The target is a sigma 54-interacting transcriptional regulator from Bacillus, possibly a single domain of it.

Target sequence: MAKQFTKNDQPVLITGEIGTGKSRFAQEMAHSFAAQASMKYIYCPIVDEVTLQEAFTHAANHVLYLDEVSAFSIPMQHQVIRFLEDSPATKIIASSSLSLEAMSVSSSFLPELFYRLNVLHIP

Starting minibinder sequence: MDYELELLETREEGDIYLAEFRLGEDYFFEAAIKDDKLLGFTSEDIDDFSREELREIAERIVEEYKKNQ

Here is the predicted structure of the unmutated complex.
């Protein structure tokens, strides 16, 4: 079923609390999309603006798995938006245990980034 | 996670370092590092790990890399 959800280039957004049983399903989905490219895992809470830019610079030939994307500061969220615009062929899989929609309402997460990531949503 | 994480080697590739780590006996990770910061990592066995395990691996890679500098 996972292989029926997206074309190669569409972002995937995976949401749900850690430990709800969805993390293995979400990972299986991510791996299915990365079958022909190496998946690079990025744990967003330990990444800063400079590090994120460097990771994007070296993203060629990878599927990027951005785990807990809600942890990015507003400037870093803008970096993701720019990357999505500049490198549309690079597959991005993002996850969040926090509600990005709720964070958008409270201005902690950019509505534009939420909209761009929420192409294929796995609740 | 009880498995031991060990830095095996580091090589320069362009303006970053690629550091190879072993977890336990059979799992290998290649971490991309610049200025002592983890840019991300790959592994052929990445889908053998839960999301929680991958987070722990990421944190431990940073710790182990810094211990060896």
């Amino acid at each position: 079923m996972a292989k029926q959800f997206t074309k190669n280039d569409q972002p995937v957004l995976i949401t749900g609390e850690i430990g709800t049983g969805k993390s293995r399903f979400a990972q299986e989905m991510a791996h299915s999309f990365a079958a022909q490219a190496s998946m690079k895992y990025i744990y967003c809470p330990i990444v800063d603006e400079v590090t994120l830019q460097e990771a994007f610079t070296h993203a060629a030939n990878h599927v990027l798995y951005l785990d807990e994307v809600s942890a990015f500061s507003i400037p870093m969220q803008h970096q993701v938006i720019r990357f999505l615009e500049d490198s549309p062929a690079t597959k991005i899989i993002a996850s969040s245990s926090l509600s990005l929609e709720a964070m958008s309402v409270s201005s902690s997460f950019l509505p534009e980034l939420f909209y761009r990531l929420n192409v294929l949503h796995i609740p | 996670m009880d498995y031991e994480l060990e830095l095996l080697e580091t090589r320069e590739e362009g303006d970053i370092y690629l550091a190879e780590f072993r977890l336990g006996e059979d799992y290998f990770f290649e971490a991309a590092i610049k200025d002592d910061k983890l840019l991300g990592f790959t592994s052929e066995d990445i889908d053998d790990f839960s999301r929680e395990e991958l987070r722990e691996i990421a944190e431990r890679i940073v710790e182990e890399y810094k211990k060896n500098q």

All structures and binding effects described here are computed, not measured.

With aspartate in place of Glu59, the binder is predicted to hold the target far more loosely than the starting design does. The helical glutamate rests against target Tyr43, whereas the variant cannot be placed reliably. Since the charge is unchanged, the shorter reach is the likely cause.

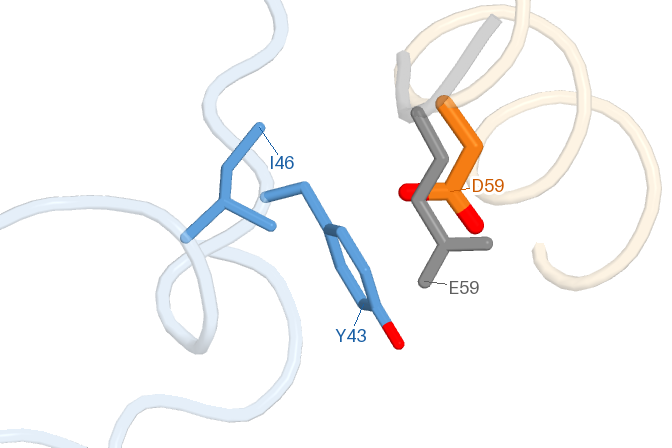
Aspartate (orange) in place of Glu59 (gray), with target Tyr43 and Ile46 (blue). Here and below, any dashes link polar atoms that lie close in one sampled model; the text goes by what most predictions agree on, which may be fewer bonds.

If the binder takes threonine in place of Leu38, the complex is expected to be less stable. This strand leucine only grazes target Ile46 and Thr51, and threonine reaches just Thr51. Contacts so light explain little, and leucine may also support the binder's own fold.

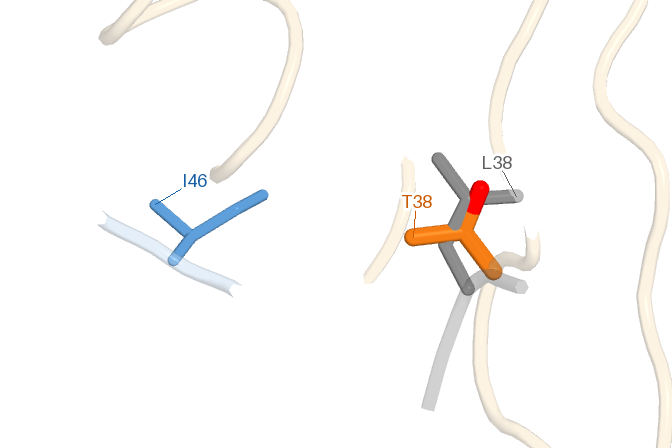
Threonine in place of Leu38, with target Ile46.

With serine in place of Glu59, predicted binding deteriorates. Serine loses the contact with target Tyr43 and finds no lasting substitute. Like aspartate, it is probably too short to lie against the ring.

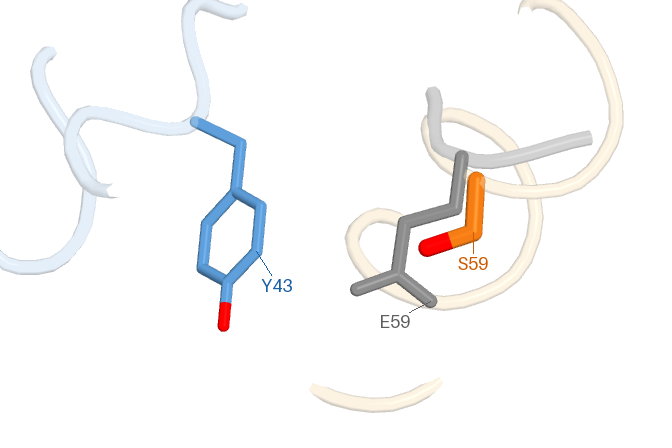
Serine in place of Glu59, with target Tyr43.

Once lysine stands in place of Asp47, the binder is predicted to bind about as before. The loop aspartate skims target Gln27 and His31, while lysine settles against Gln27. Charge seems to matter little here, and the starting design remains the running best.

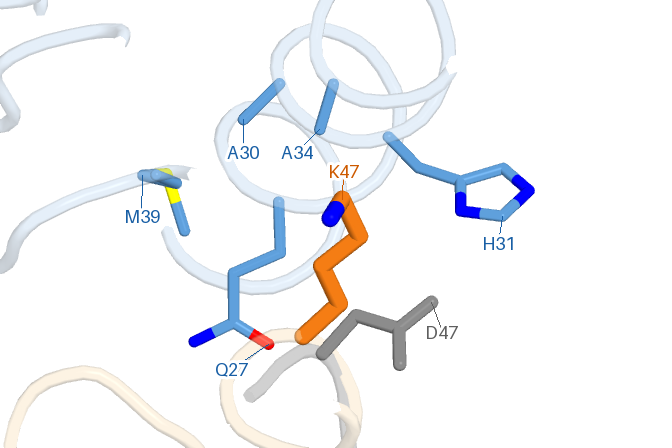
Lysine in place of Asp47, with target Gln27 and His31.

Aspartate in place of Glu52 leaves computed binding much as it is. The shorter helix residue gives up packing against target Ile18 and merely brushes Gly19. Binder Arg55 also covers Ile18, which may soften the loss. The change is not kept.

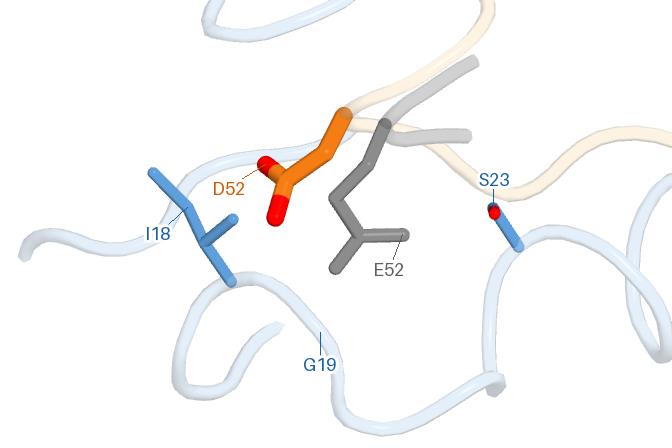
Aspartate in place of Glu52, with target Ile18, Gly19 and Ser23.

With methionine in place of its own Ile46, the binder is predicted to hold the target more tightly than the running best does. The loop isoleucine lies against target Met39, and methionine reaches Tyr41 as well. Its flexible, unbranched chain plausibly fits both surfaces, and sulfur pairs well with aromatic rings. The change is carried forward.

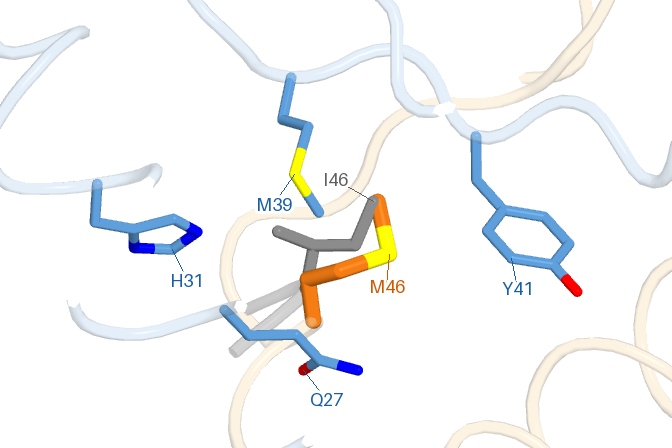
Methionine in place of Ile46, with target Gln27, Met39 and Tyr41.

If the binder takes aspartate in place of Phe41, the complex is expected to be far less stable. This strand phenylalanine meets target Tyr41 through both packing and a hydrogen bond between backbones. The variant has no dependable modelled position, perhaps because a small, charged group is costly to bury against a ring.

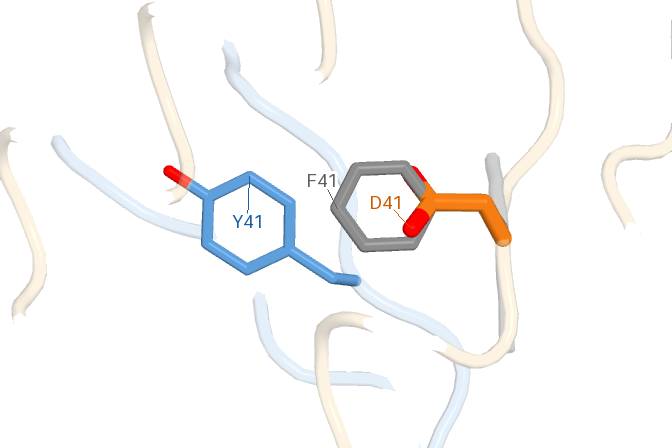
Aspartate in place of Phe41, overlaid on the earlier design's pose, with target Tyr41.

With glutamine in place of Arg51, predicted binding improves. From the helix, arginine touches target Ser23, forms salt bridges with Asp67 and Glu68, and hydrogen-bonds to Ser95. Glutamine lies against Asp67 and hydrogen-bonds to Tyr65, Asp67 and Ser95. A compact amide seems to suit this polar site, even though binder Asp47 loses a backbone hydrogen bond to target Arg24. Gln51 joins Met46 in the running best.

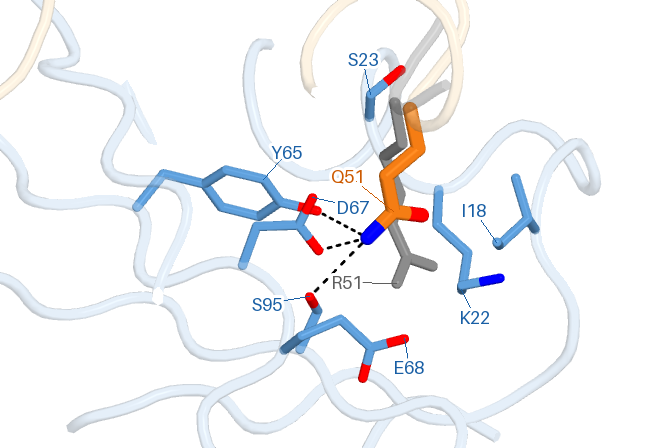
Glutamine in place of Arg51, with target Tyr65, Asp67, Glu68 and Ser95.

Once glutamine stands in place of Asp15, the binder is predicted to bind far more loosely. The loop aspartate sits near the like charge of target Glu54 but hydrogen-bonds to His58, while glutamine makes no persistent contact. Elsewhere, binder Asp47 regains its bond to target Arg24, and binder Gln51 loses its bond to target Tyr65. The histidine contact apparently outweighs any repulsion.

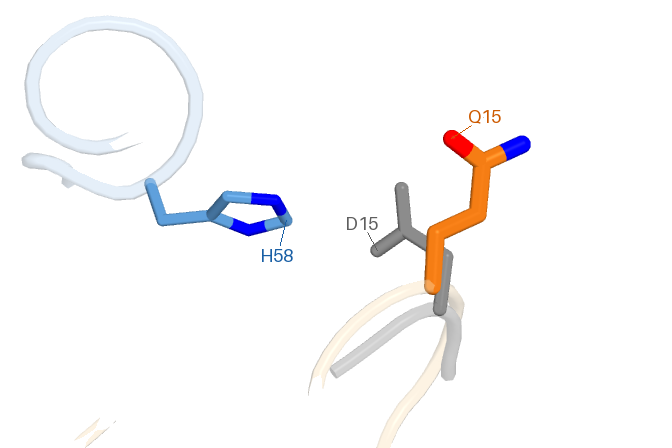
Glutamine in place of Asp15, with target His58.

Methionine in place of Phe41 greatly weakens computed binding. Where phenylalanine pairs with target Tyr41, the variant yields no trustworthy arrangement of the complex. In this design, hydrophobic character alone seems unable to stand in for the ring.

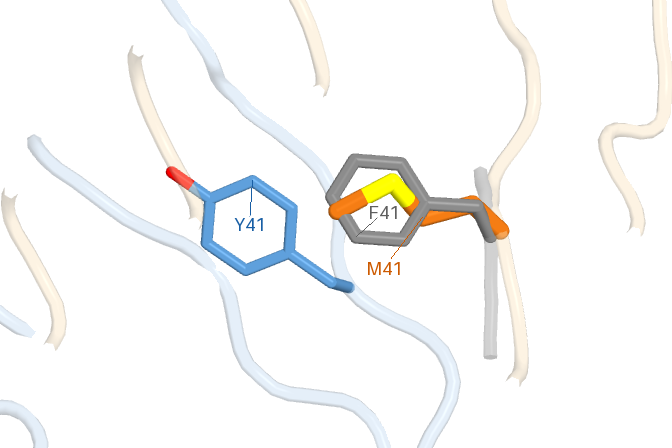
Methionine in place of Phe41, with target Tyr41.

With methionine in place of Leu39, the binder is predicted to hold the target more loosely than the running best does. Both side chains reach from the strand to target Thr51, Glu54 and Ala55, and methionine adds His58. Binder Asp47 recovers its bond to target Arg24, but binder Lys37 comes away from target Thr51. The more compact leucine may fit this target helix better.

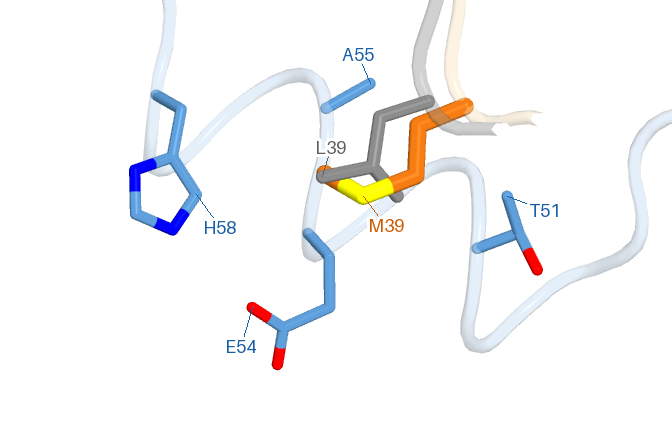
Methionine in place of Leu39, with target Thr51, Glu54, Ala55 and His58.

If the binder takes glycine in place of Ala58, the complex is expected to be far less stable. Alanine makes only glancing contact with target Tyr41, Tyr43 and Ile46, yet without its methyl group the binder's placement becomes uncertain. Glycine may loosen the binder's helix or leave a small cavity.

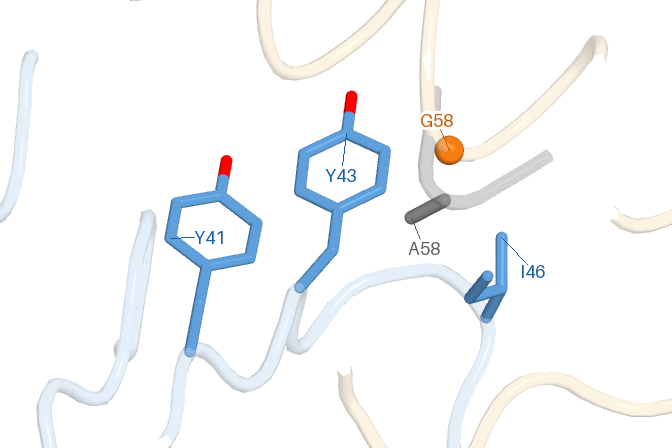
Glycine in place of Ala58, with target Tyr41, Tyr43 and Ile46.

With phenylalanine in place of Leu39, predicted binding deteriorates sharply. The ring keeps leucine's target partners and adds His58, while binder Glu59 loses contact with target Tyr43. As in the methionine trial, a larger residue here may push other parts of the interface out of position.

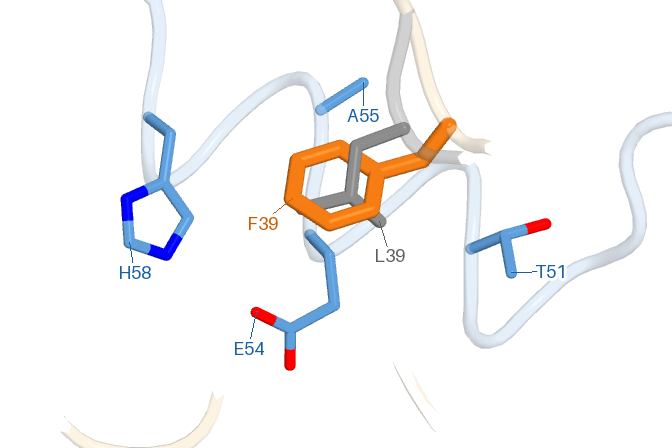
Phenylalanine in place of Leu39, with target Thr51, Glu54, Ala55 and His58.

Once glutamine stands in place of Thr42, the binder is predicted to bind far more loosely. Packing against target Lys40 gives way to a hydrogen bond with His62, and binder Met46 parts from target Met39. Threonine's short, branched side chain favors strands and probably keeps this stretch seated.

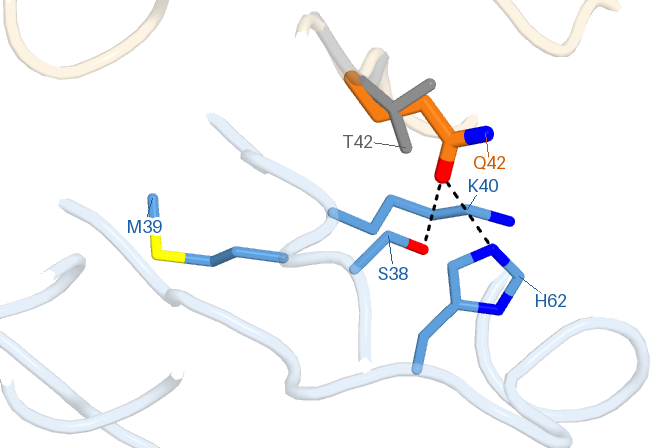
Glutamine in place of Thr42, with target Met39, Lys40 and His62.

Glutamate in place of Gln51 leaves computed binding about level. Hydrogen bonds to target Tyr65, Asp67 and Ser95 are exchanged for one to the Gly19 backbone and a salt bridge with Lys22. Binder Asp47 regains its bond to target Arg24, while binder Met46 loses target Met39. Gains and losses appear to cancel, and glutamine stays.

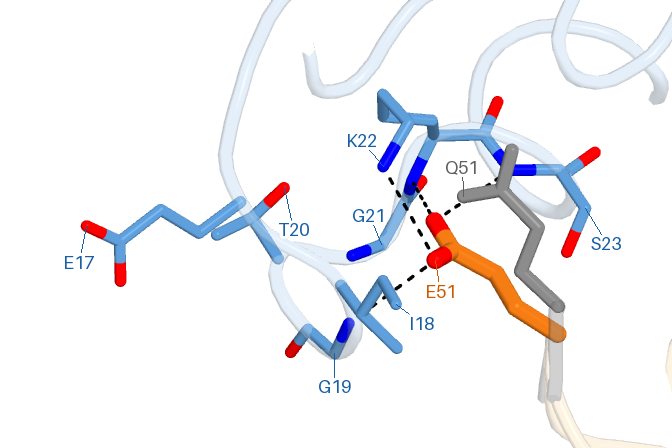
Glutamate in place of Gln51, with target Gly19 and Lys22.

With proline in place of Met46, the binder is predicted to hold the target far more loosely than the running best does. Methionine nestles against target Gln27, Met39 and Tyr41, and its backbone hydrogen-bonds to Gln27. The variant cannot be positioned with confidence. Short, rigid and lacking an amide hydrogen, proline probably disturbs both the packing and the loop's shape.

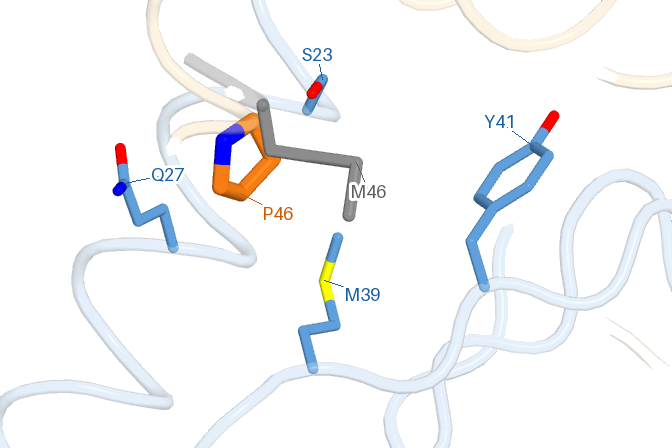
Proline in place of Met46, with target Gln27, Met39 and Tyr41.

If the binder takes phenylalanine in place of Gly40, the complex is expected to be more stable. The strand glycine scarcely meets target Lys40, Tyr41 and Ile42, whereas the ring lies against Lys40, Ala55, His58 and Ala59, apparently filling vacant space. Binder Thr42 gains contact with target Ser38, though binder Lys37 and Arg55 lose packing against target Thr51 and Glu68, respectively. The change is carried forward.

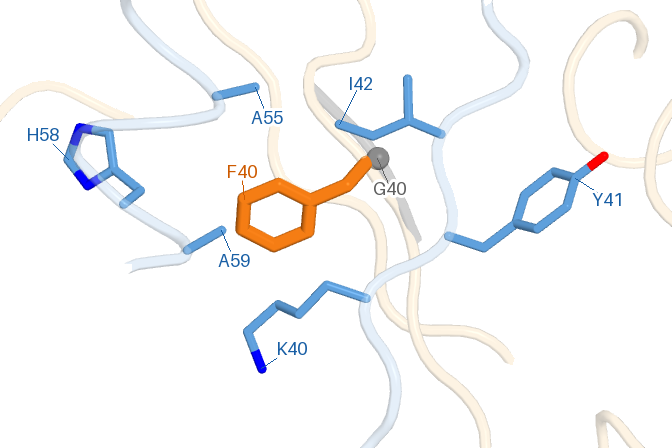
Phenylalanine in place of Gly40, with target Lys40, Ala55, His58 and Ala59.

With methionine in place of Phe41, now beside Phe40, predicted binding remains comparable. Methionine preserves the backbone hydrogen bond and packing with target Tyr41, although binder Phe40 loses target Ala59 and binder Ala58 loses target Tyr43. The same change is very costly beside Gly40, which suggests that the neighboring ring supplies enough anchorage to make it tolerable. Phe41 stays.

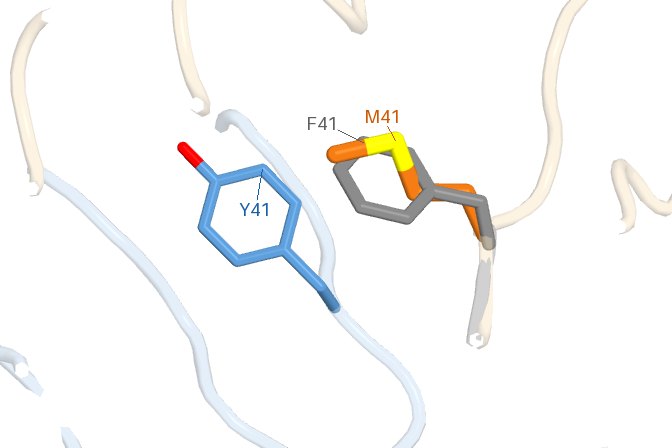
Methionine in place of Phe41, with target Tyr41.

The best design overall has phenylalanine in place of Gly40, methionine in place of Ile46 and glutamine in place of Arg51. It is predicted to bind far better than the starting design, with a confidently modelled interface.

Final sequence: MDYELELLETREEGDIYLAEFRLGEDYFFEAAIKDDKLLFFTSEDMDDFSQEELREIAERIVEEYKKNQ

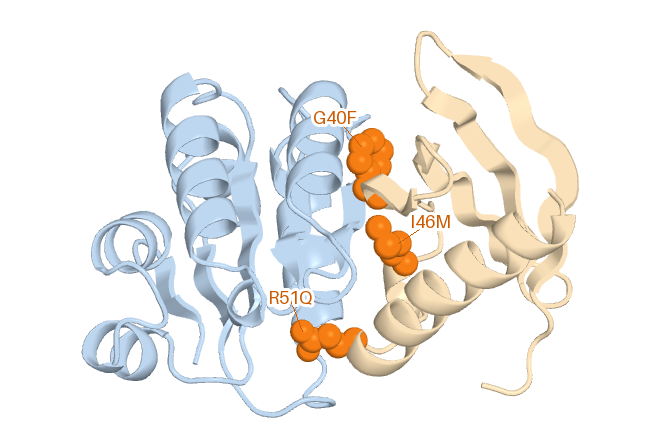
The final complex, with the target pale blue, the binder pale orange and the changed side chains as orange spheres.

The predictions favor a binder whose strand pairs with the backbone of target Tyr41 and carries side chains matched to the space available. That means leucine at 39 against the target helix, phenylalanine at 40 reaching target Ala55 and His58, phenylalanine at 41, and threonine at 42. Methionine serves at 41 only when Phe40 is present. In the adjoining loop, a flexible hydrophobic methionine at 46 spans target Met39 and Tyr41.

On the binder's helix, they favor glutamine at 51 for the polar site around target Asp67, with glutamate a comparable alternative, and alanine at 58 and glutamate at 59 beside target Tyr43. Binder Asp15 supplies a hydrogen bond to target His58. The modelled salt bridges from binder Lys34, Lys37 and Arg55 go untested, while positions 47 and 52 tolerate the changes tried.

The predictions argue against shortening 59, enlarging 39, or placing glutamine at 15 or 42, threonine at 38, aspartate at 41, proline at 46 or glycine at 58. Added bulk appears to help where the target leaves room for it, and an extra contact alone does not ensure better predicted binding.